User: The target is a DUF3575 domain-containing protein from Flavobacteriales, or possibly one domain of it: MVFFGLFSSQKVQAQKPNHKRHIIKFDLAPVFVGEFMPYYEYVFKKKISAEIGLGFVTDNYLMNFVQESNNGQTRIQKMGPAFSVAARYYPYIVGDLIYCTAALKYRRYREAYQQFAANGTLEENIEYNQRIIPRLGLGYHRFFDQHFLIDLSVNIGLGFEKEFKQMMATPTSNYFLHFGIGCKLAYAF

The starting design is a 64-residue minibinder: MSPEERRLEELARRLARRKSAIGQAELLDVVREDGRFRFLVIYFDDEYGWVVRYFSEDQVRAFA

The predicted pose of the binder on its target:
């Protein structure tokens, strides 16, 4: 039966990358929680690519609606830039299917919120937050035509965070472990 | 477990829920270190996704 042999050969050819090296991407998950971050990936011929992201974080409209007045505090503003760089390795097909990645993300933002002081006076507090986020991940590119693809990933990393409360306090340094998923809609050209 | 420890555990849960982008968090463990407590929590951060971290006793008391 020739169908099995042809299917195997066609499977390899059908999953072969379409020689497009430029990929623009938009991460769908962070929009849900208030981050807008376009990405650009350049795919080299040696199964390696570089990805950069540049964007901003703003108010989480969904969570602000749900968490309003939580613990007597009301968040009134969140704003700041975000930047990401990553390297990827595609062990099977250049720019397609399974990849592993190492990434470094930087995010800085300002938060303002209101709360009642001990004397009953309404106070506005301003906090600055700076984050450095090294990540390792595994992911999957799936083309559904010649140009459009979905980029799915899981990642684990460390968080290095400094919090600055107004002008009076020494910054608080925080370190933690995190994990998550990525889901990007992408256009290759 | 002492009433003060129980109070600090509840404050640690509330602090974690405040930091969670989805309002959900859990206290995973309580560790005593150098005569002070540390609280291991998990919550969903708007940047990191799921975060596993410690809160110090000072952080929890300052939240109250």
């Amino acid at each position: 039966m020739v169908f099995f042999g042809l299917f195997s050969s066609q499977k390899v050819q059908a999953q072969k990358p379409n020689h497009k090296r430029h990929i623009i991407k938009f991460d769908l998950a962070p929009v849900f929680v208030g981050e807008f971050m376009p990405y650009y990936e350049y795919v080299f011929k040696k199964k390696i690519s570089a990805e950069i992201g540049l964007g901003f974080v703003t108010d989480n409209y969904l969570m602000n609606f749900v968490q309003e007045s939580n613990n007597g505090q009301t968040r009134i503003q969140k704003m700041g830039p975000a930047f990401s760089v990553a390297a990827r390795y595609y062990p099977y097909i250049v720019g397609d299917l399974i990849y592993c990645t190492a990434a470094l993300k930087y995010r800085r933002y300002r938060e303002a919120y209101q709360q009642f002081a001990a004397n009953g006076t309404l106070e506005e507090n301003i906090e600055y937050n700076q984050r450095i986020i090294p990540r390792l991940g595994l992911g999957y590119h799936r083309f559904f035509d010649q140009h459009f693809l979905i980029d799915l990933s899981v990642n684990i990393g460390l968080g290095f965070e400094k919090e600055f409360k107004q002008m009076m306090a020494t910054p608080t340094s925080n370190y933690f472990l995190h994990f998550g998923i990525g889901c990007k809609l992408a256009y290759a050209f | 477990m002492s009433p003060e420890e129980r109070r600090l555990e509840e404050l640690a849960r509330r602090l974690a829920r405040r930091k969670s982008a989805i309002g959900q968090a859990e206290l995973l463990d309580v560790v005593r270190e150098d005569g002070r407590f540390r609280f291991l929590v998990i919550y969903f951060d708007d940047e990191y996704g799921w975060v596993v971290r410690y809160f110090s006793e000072d952080q929890v008391r300052a939240f109250a």

Where do they meet?

Model: Mainly along a target strand, where the binder's third strand pairs its backbone with L177 and F179. The preceding binder loop faces the target's basic K78, K105, R107 and R131, while the binder's first helix reaches Q67, Q73 and E163. All structures here are predicted, and every binding outcome is computed from their interfaces rather than measured.

User: What does Y48Q do in that binder loop?

Model: It is predicted to boost binding greatly. Tyrosine lies against the target's R131, I133, G159, F176 and H178. Glutamine sits elsewhere, by A29 and P30, hydrogen bonding to D27 and the backbone of I181, with which its own backbone also pairs. This probably extends the strand pairing and anchors the loop. The design becomes the parent sequence, the basis for comparison.

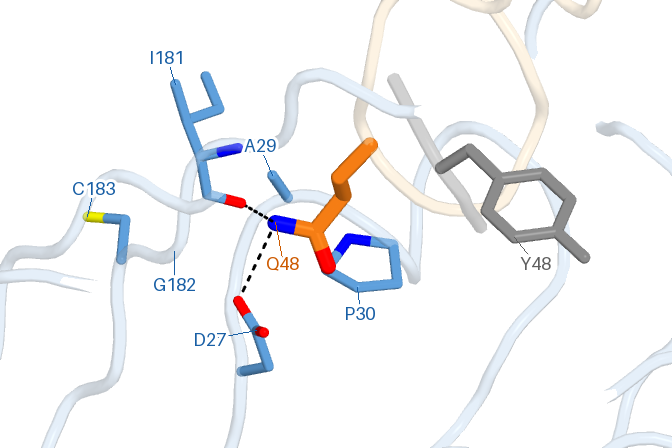
Y48Q near target D27, A29, P30 and I181, with the old binder laid onto the new pose, the old side chain gray, the new one orange and target residues blue. The close-ups each come from a single predicted structure, whose polar contacts are dashed; the text goes by what most predictions agree on, which may be fewer bonds.

User: And R53V, in the third strand?

Model: The modelled interface deteriorates sharply. Arginine forms a salt bridge with the target's E161, hydrogen bonds to N174 and rests against F176. With valine, the binder cannot be placed reliably, plausibly because a short nonpolar side chain cannot supply that reach and polarity.

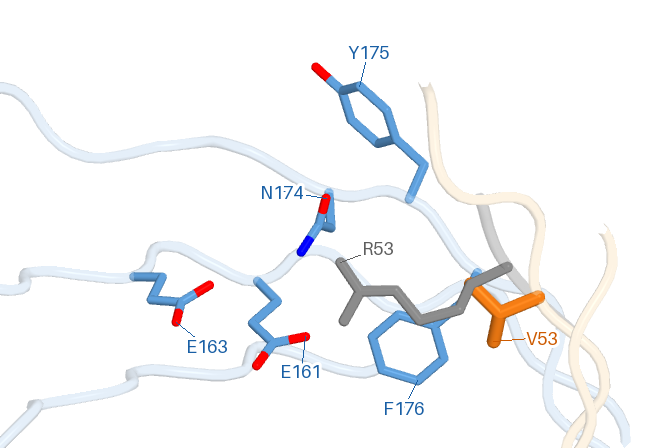
R53V with target E161, N174 and F176.

User: What about I22S, in the loop after the first helix?

Model: This is expected to be a much weaker binder, and its position on the target becomes uncertain. Isoleucine only grazes the target's M63, so the contacts hardly explain the drop. Small, polar serine may support the loop's shape less well.

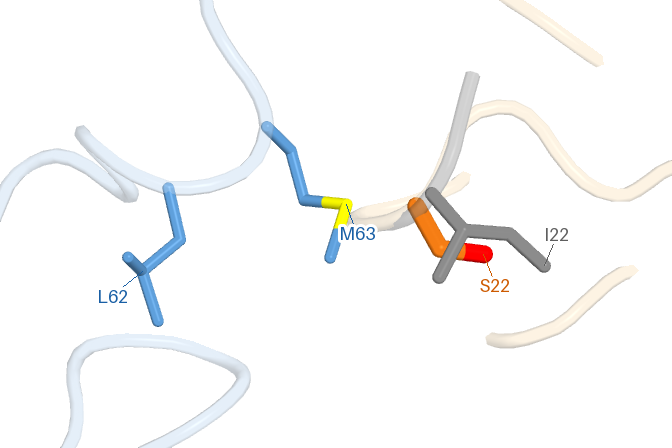
I22S beside target L62 and M63.

User: How does R18I fare in the first helix?

Model: It is predicted to diminish binding severely. Arginine lies against the target's Y113, hydrogen bonds to it and forms a salt bridge with E127. Isoleucine has no polar group to offer, which may be why no dependable binding arrangement emerges.

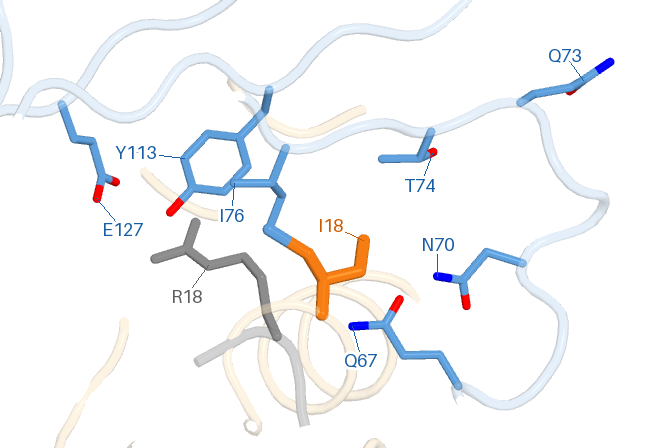
R18I with target Q73, Y113 and E127.

User: And R18H at the same position?

Model: Predicted binding is about unchanged. Histidine gives up the salt bridge to the target's E127 but still leans on Y113, and it hydrogen bonds to Q73. Together with isoleucine, this suggests that a flat, hydrogen-bonding group matters more than charge here. The parent sequence keeps R18.

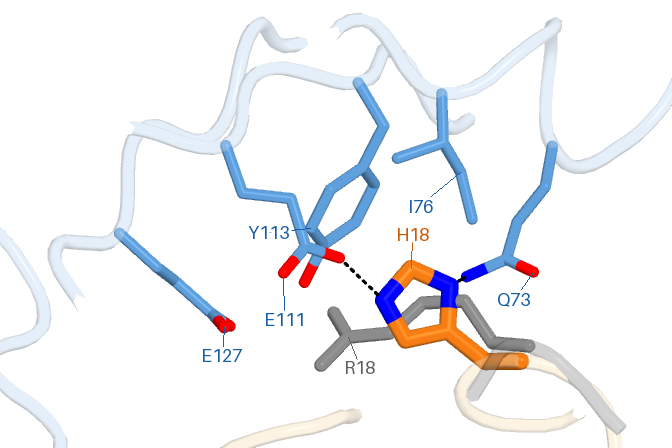
R18H with target Q73, Y113 and E127.

User: What happens with K19S next door?

Model: The modelled interface deteriorates badly, leaving no trustworthy placement. Lysine forms a salt bridge with the target's E163. Serine is short and uncharged, so the helix probably loses an important tether.

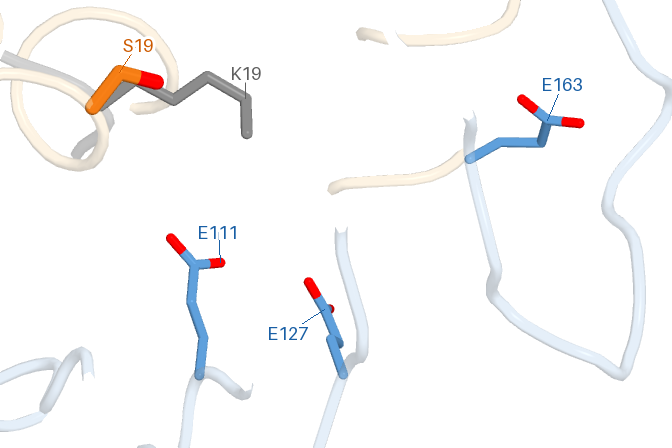
K19S near target E111, E127 and E163.

User: What about E47D, in the loop before the third strand?

Model: This design is expected to be a stronger binder. Both acids form salt bridges with the target's K105, R107 and R131, make a backbone hydrogen bond to H178 and sit near the like-charged E35. The contacts therefore do not explain the gain, though the shorter aspartate may hold its charge in place with less flexibility. D47 joins the parent sequence.

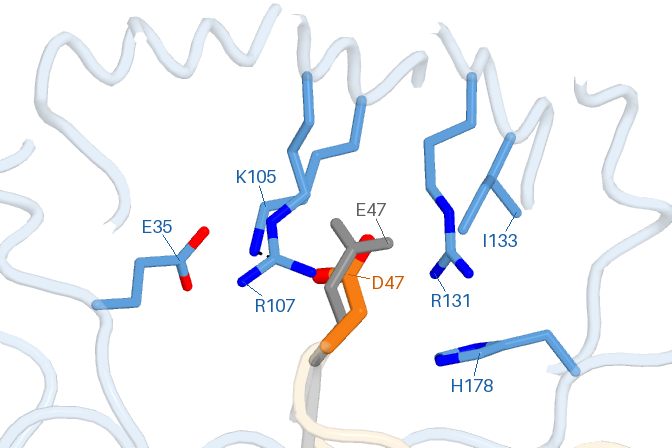
E47D among target E35, K105, R107, R131 and H178.

User: Does V52I change anything in the third strand?

Model: The modelled interface holds steady. Either residue pairs its backbone with the target's L177, and both are branched side chains that suit a strand. Isoleucine also reaches F179, without evident benefit, so V52 stays.

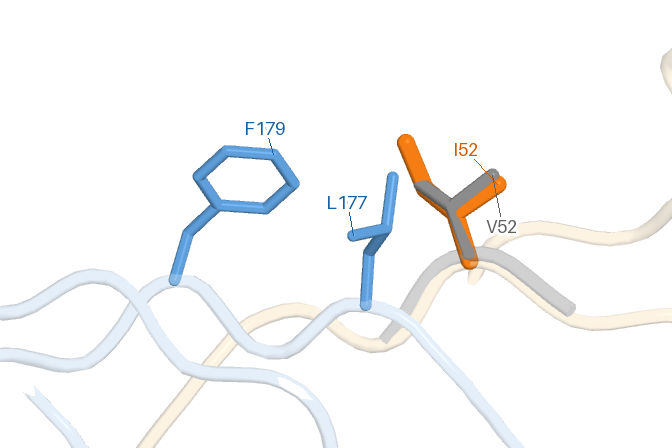
V52I with target L177 and F179.

User: Back at binder position 22, what does I22T do?

Model: It is predicted to leave binding much as it is. Isoleucine brushes the target's L62 and M63, and threonine just M63. Unlike serine, both branch close to the backbone, so that shape may be what the loop needs. I22 is retained.

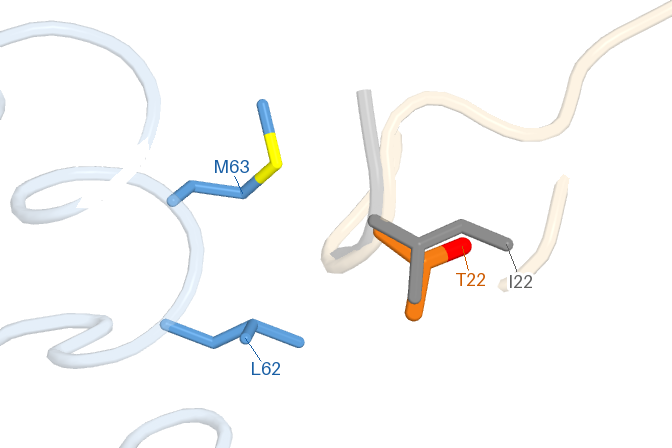
I22T beside target L62 and M63.

User: And R38M, in the second strand?

Model: The design is expected to be neither a stronger nor a weaker binder. Neither side chain touches the target consistently, which probably explains why the charge is dispensable. The replacement is not kept.

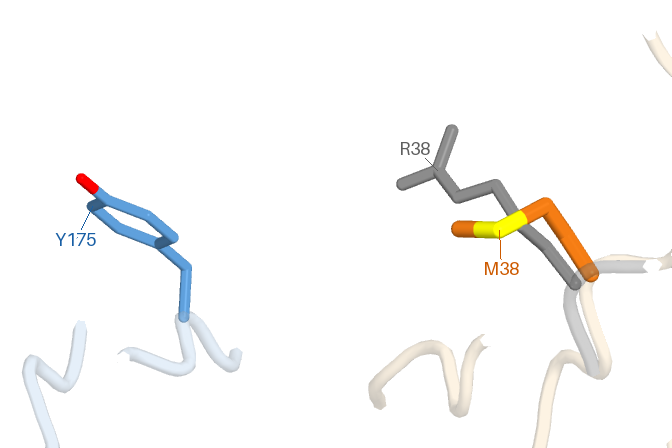
R38M with target Y175.

User: How about A62V, in the second helix?

Model: Predicted binding hardly moves. Alanine skims the target's K165, and valine skims M168 as well. Such glancing contact seems to bury too little surface to matter, and A62 remains.

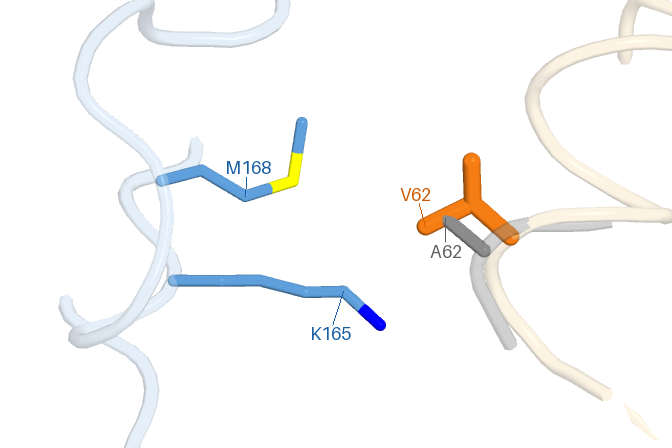
A62V near target K165 and M168.

User: What does the neighbouring F63L do?

Model: The modelled interface is essentially unchanged. Phenylalanine and leucine each make only faint contact with the target's Q115, suggesting that the ring is not needed. Leucine is not adopted.

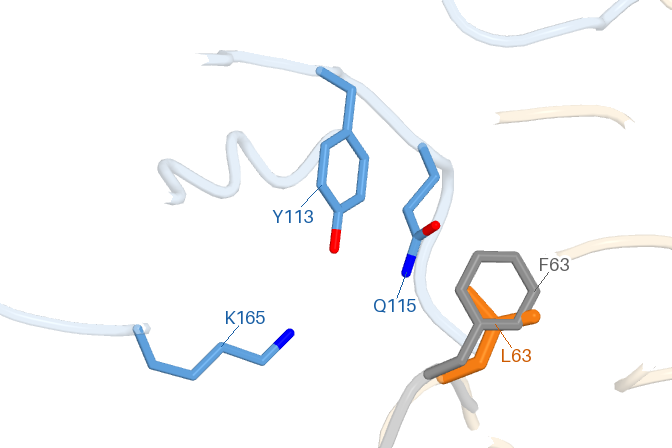
F63L near target Y113, Q115 and K165.

User: And F63Y?

Model: This is expected to be a comparable binder. Tyrosine trades light contact with the target's Q115 for light contact with Y113 and K165. Meanwhile, binder R18 loses its hydrogen bond to Y113 and gains a salt bridge with E111. Position 63 appears tolerant, and the parent sequence keeps phenylalanine.

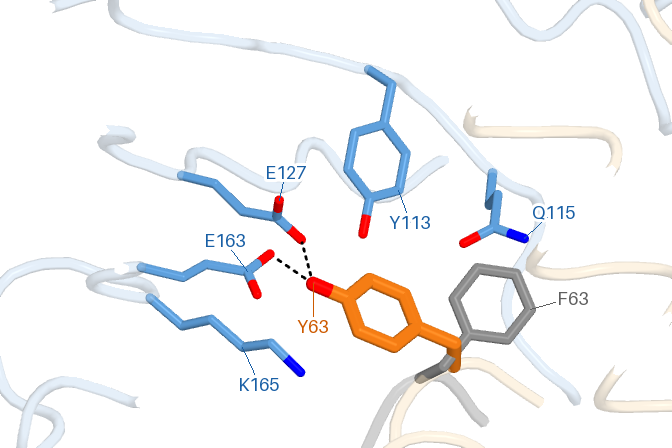
F63Y near target Y113, Q115 and K165.

User: What about Q48F/Y54W/Q59E, spanning the loop, third strand and second helix?

Model: Together they are predicted to boost binding. F48 gives up glutamine's hydrogen bonds to the target's D27 and I181 and settles against the nonpolar A29, P30, F32 and V33. Position 54 has no lasting target contact before or after, and E59 loses glutamine's hydrogen bond to N174, now only grazing it. Some other contacts disappear, including binder R53's salt bridge with E161. Burying the phenyl ring is a plausible source of the gain, but this design cannot separate the replacements. All three enter the parent sequence.

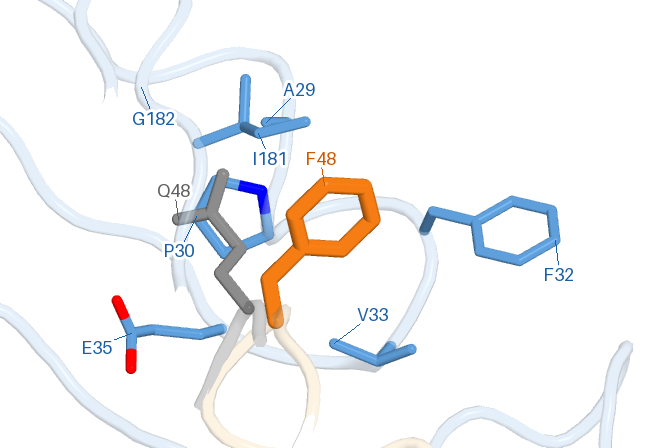
Q48F with target A29, P30, F32, V33 and I181.

User: What follows from reversing a charge with E59K?

Model: The modelled interface neither improves nor deteriorates appreciably. In place of glutamate's slight contact with the target's N174, lysine forms a salt bridge with E163. Binder R53 regains its bridge to E161, while F48 loses touch with V33, among other shifts. Gains and losses may cancel, and E59 stays.

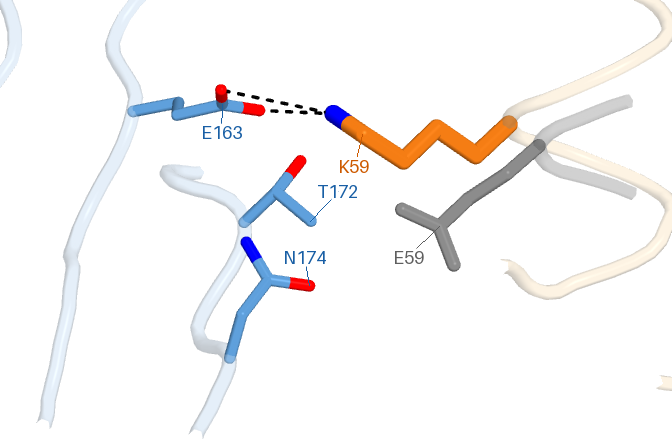
E59K near target E163, T172 and N174.

User: How does F48H do in the loop?

Model: It is expected to be a far weaker binder. Histidine keeps contact with the target's A29 and P30 and hydrogen bonds to the I181 backbone, but misses F32 and V33. It also lacks glutamine's bond to D27 and backbone pairing with I181. It seems to achieve neither phenylalanine's nonpolar fit nor glutamine's polar one.

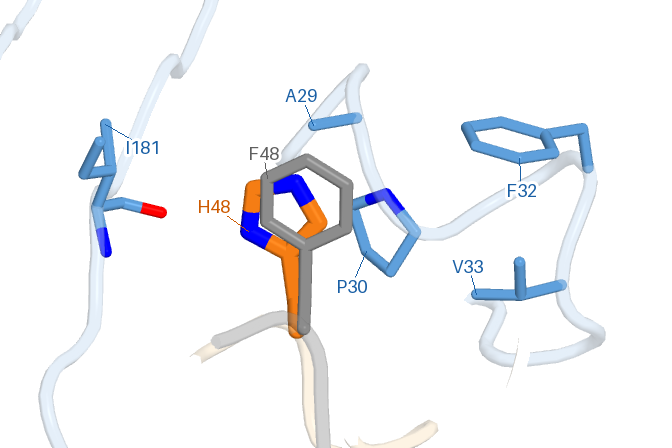
F48H with target A29, P30, F32, V33 and I181.

User: And D47W beside it?

Model: This replacement is predicted to diminish binding. Tryptophan keeps the backbone hydrogen bond to the target's H178, avoids the like-charge encounter with E35 and spreads onto R131, I132, I133 and F176. However, it loses aspartate's salt bridges with K105 and R107. In this basic patch, matching charge appears to be worth more than covering surface.

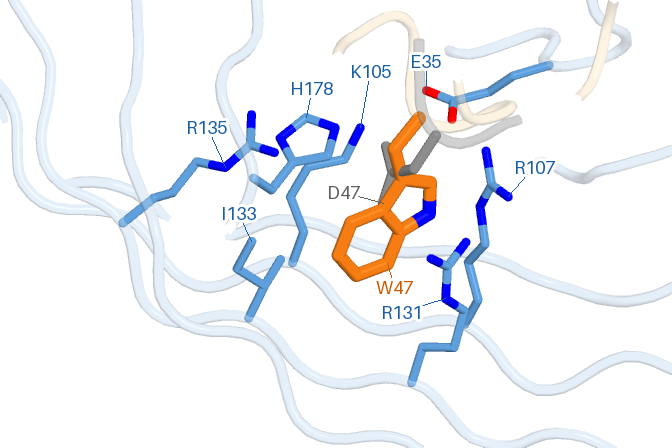
D47W with target K105, R107, R131, I133 and H178.

User: What does V51P do in the third strand?

Model: The modelled interface deteriorates. Proline still touches the target's F176, as valine does, and adds H178. Nearby, binder D45 gains a hydrogen bond to H178, but D47 loses its backbone bond to that residue and F48 slips off V33. Proline's constrained backbone and missing amide hydrogen probably distort the strand and adjoining loop.

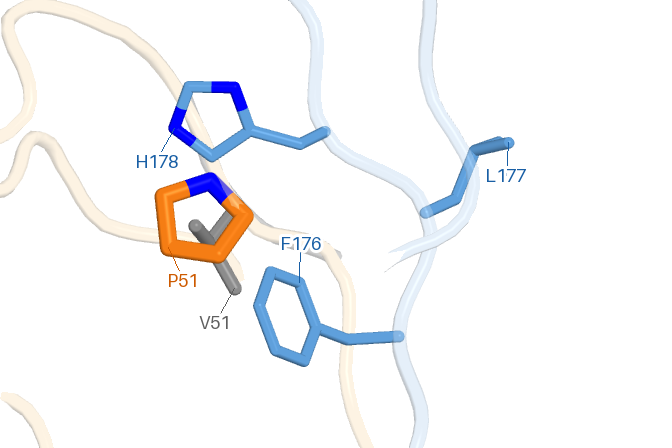
V51P with target F176, L177 and H178.

User: Which design comes out best overall?

Model: The one carrying E47D/Y48F/Y54W/Q59E relative to the start. It is expected to be a much stronger binder than the starting design, and its interface is predicted with confidence.

Its sequence is: MSPEERRLEELARRLARRKSAIGQAELLDVVREDGRFRFLVIYFDDDFGWVVRWFSEDEVRAFA

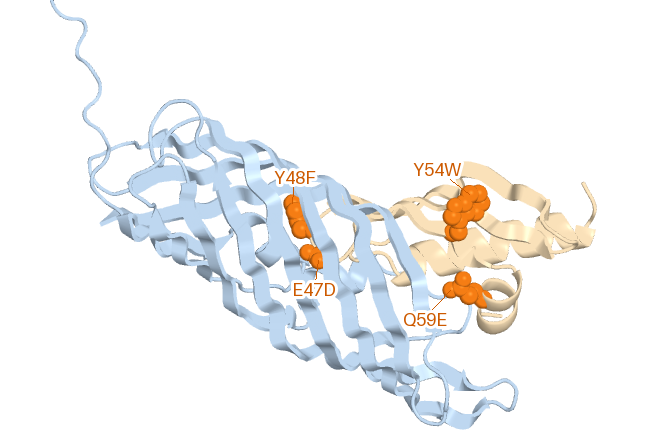
The whole final complex, with the target pale blue, the binder pale orange and side chains that differ from the start as orange spheres.

User: So what does this target want from a binder?

Model: The predictions favor a regular strand, binder residues 50 to 52, paired with the target's L177 and F179, with V51 and a long, polar R53 against F176 and R53 bonding to N174. Before that strand, they favor acidic binder residues at 45 to 47 facing K78, K105, R107 and R131, with aspartate preferred at 47. Binder position 48 does well with glutamine bonding to D27 and I181, and the best design has phenylalanine there against A29, P30, F32 and V33.

Elsewhere on the binder, they favor lysine at 19 for the target's E163, arginine or histidine at 18 against Y113, and isoleucine or threonine at 22. Positions 38, 52, 59, 62 and 63 tolerate the single replacements tried.

The predictions argue against isoleucine at 18, serine at 19 or 22 and valine at 53. They also disfavor trading the acid at 47 for bulk, using histidine or the original tyrosine at 48, and putting proline at 51 in the pairing strand.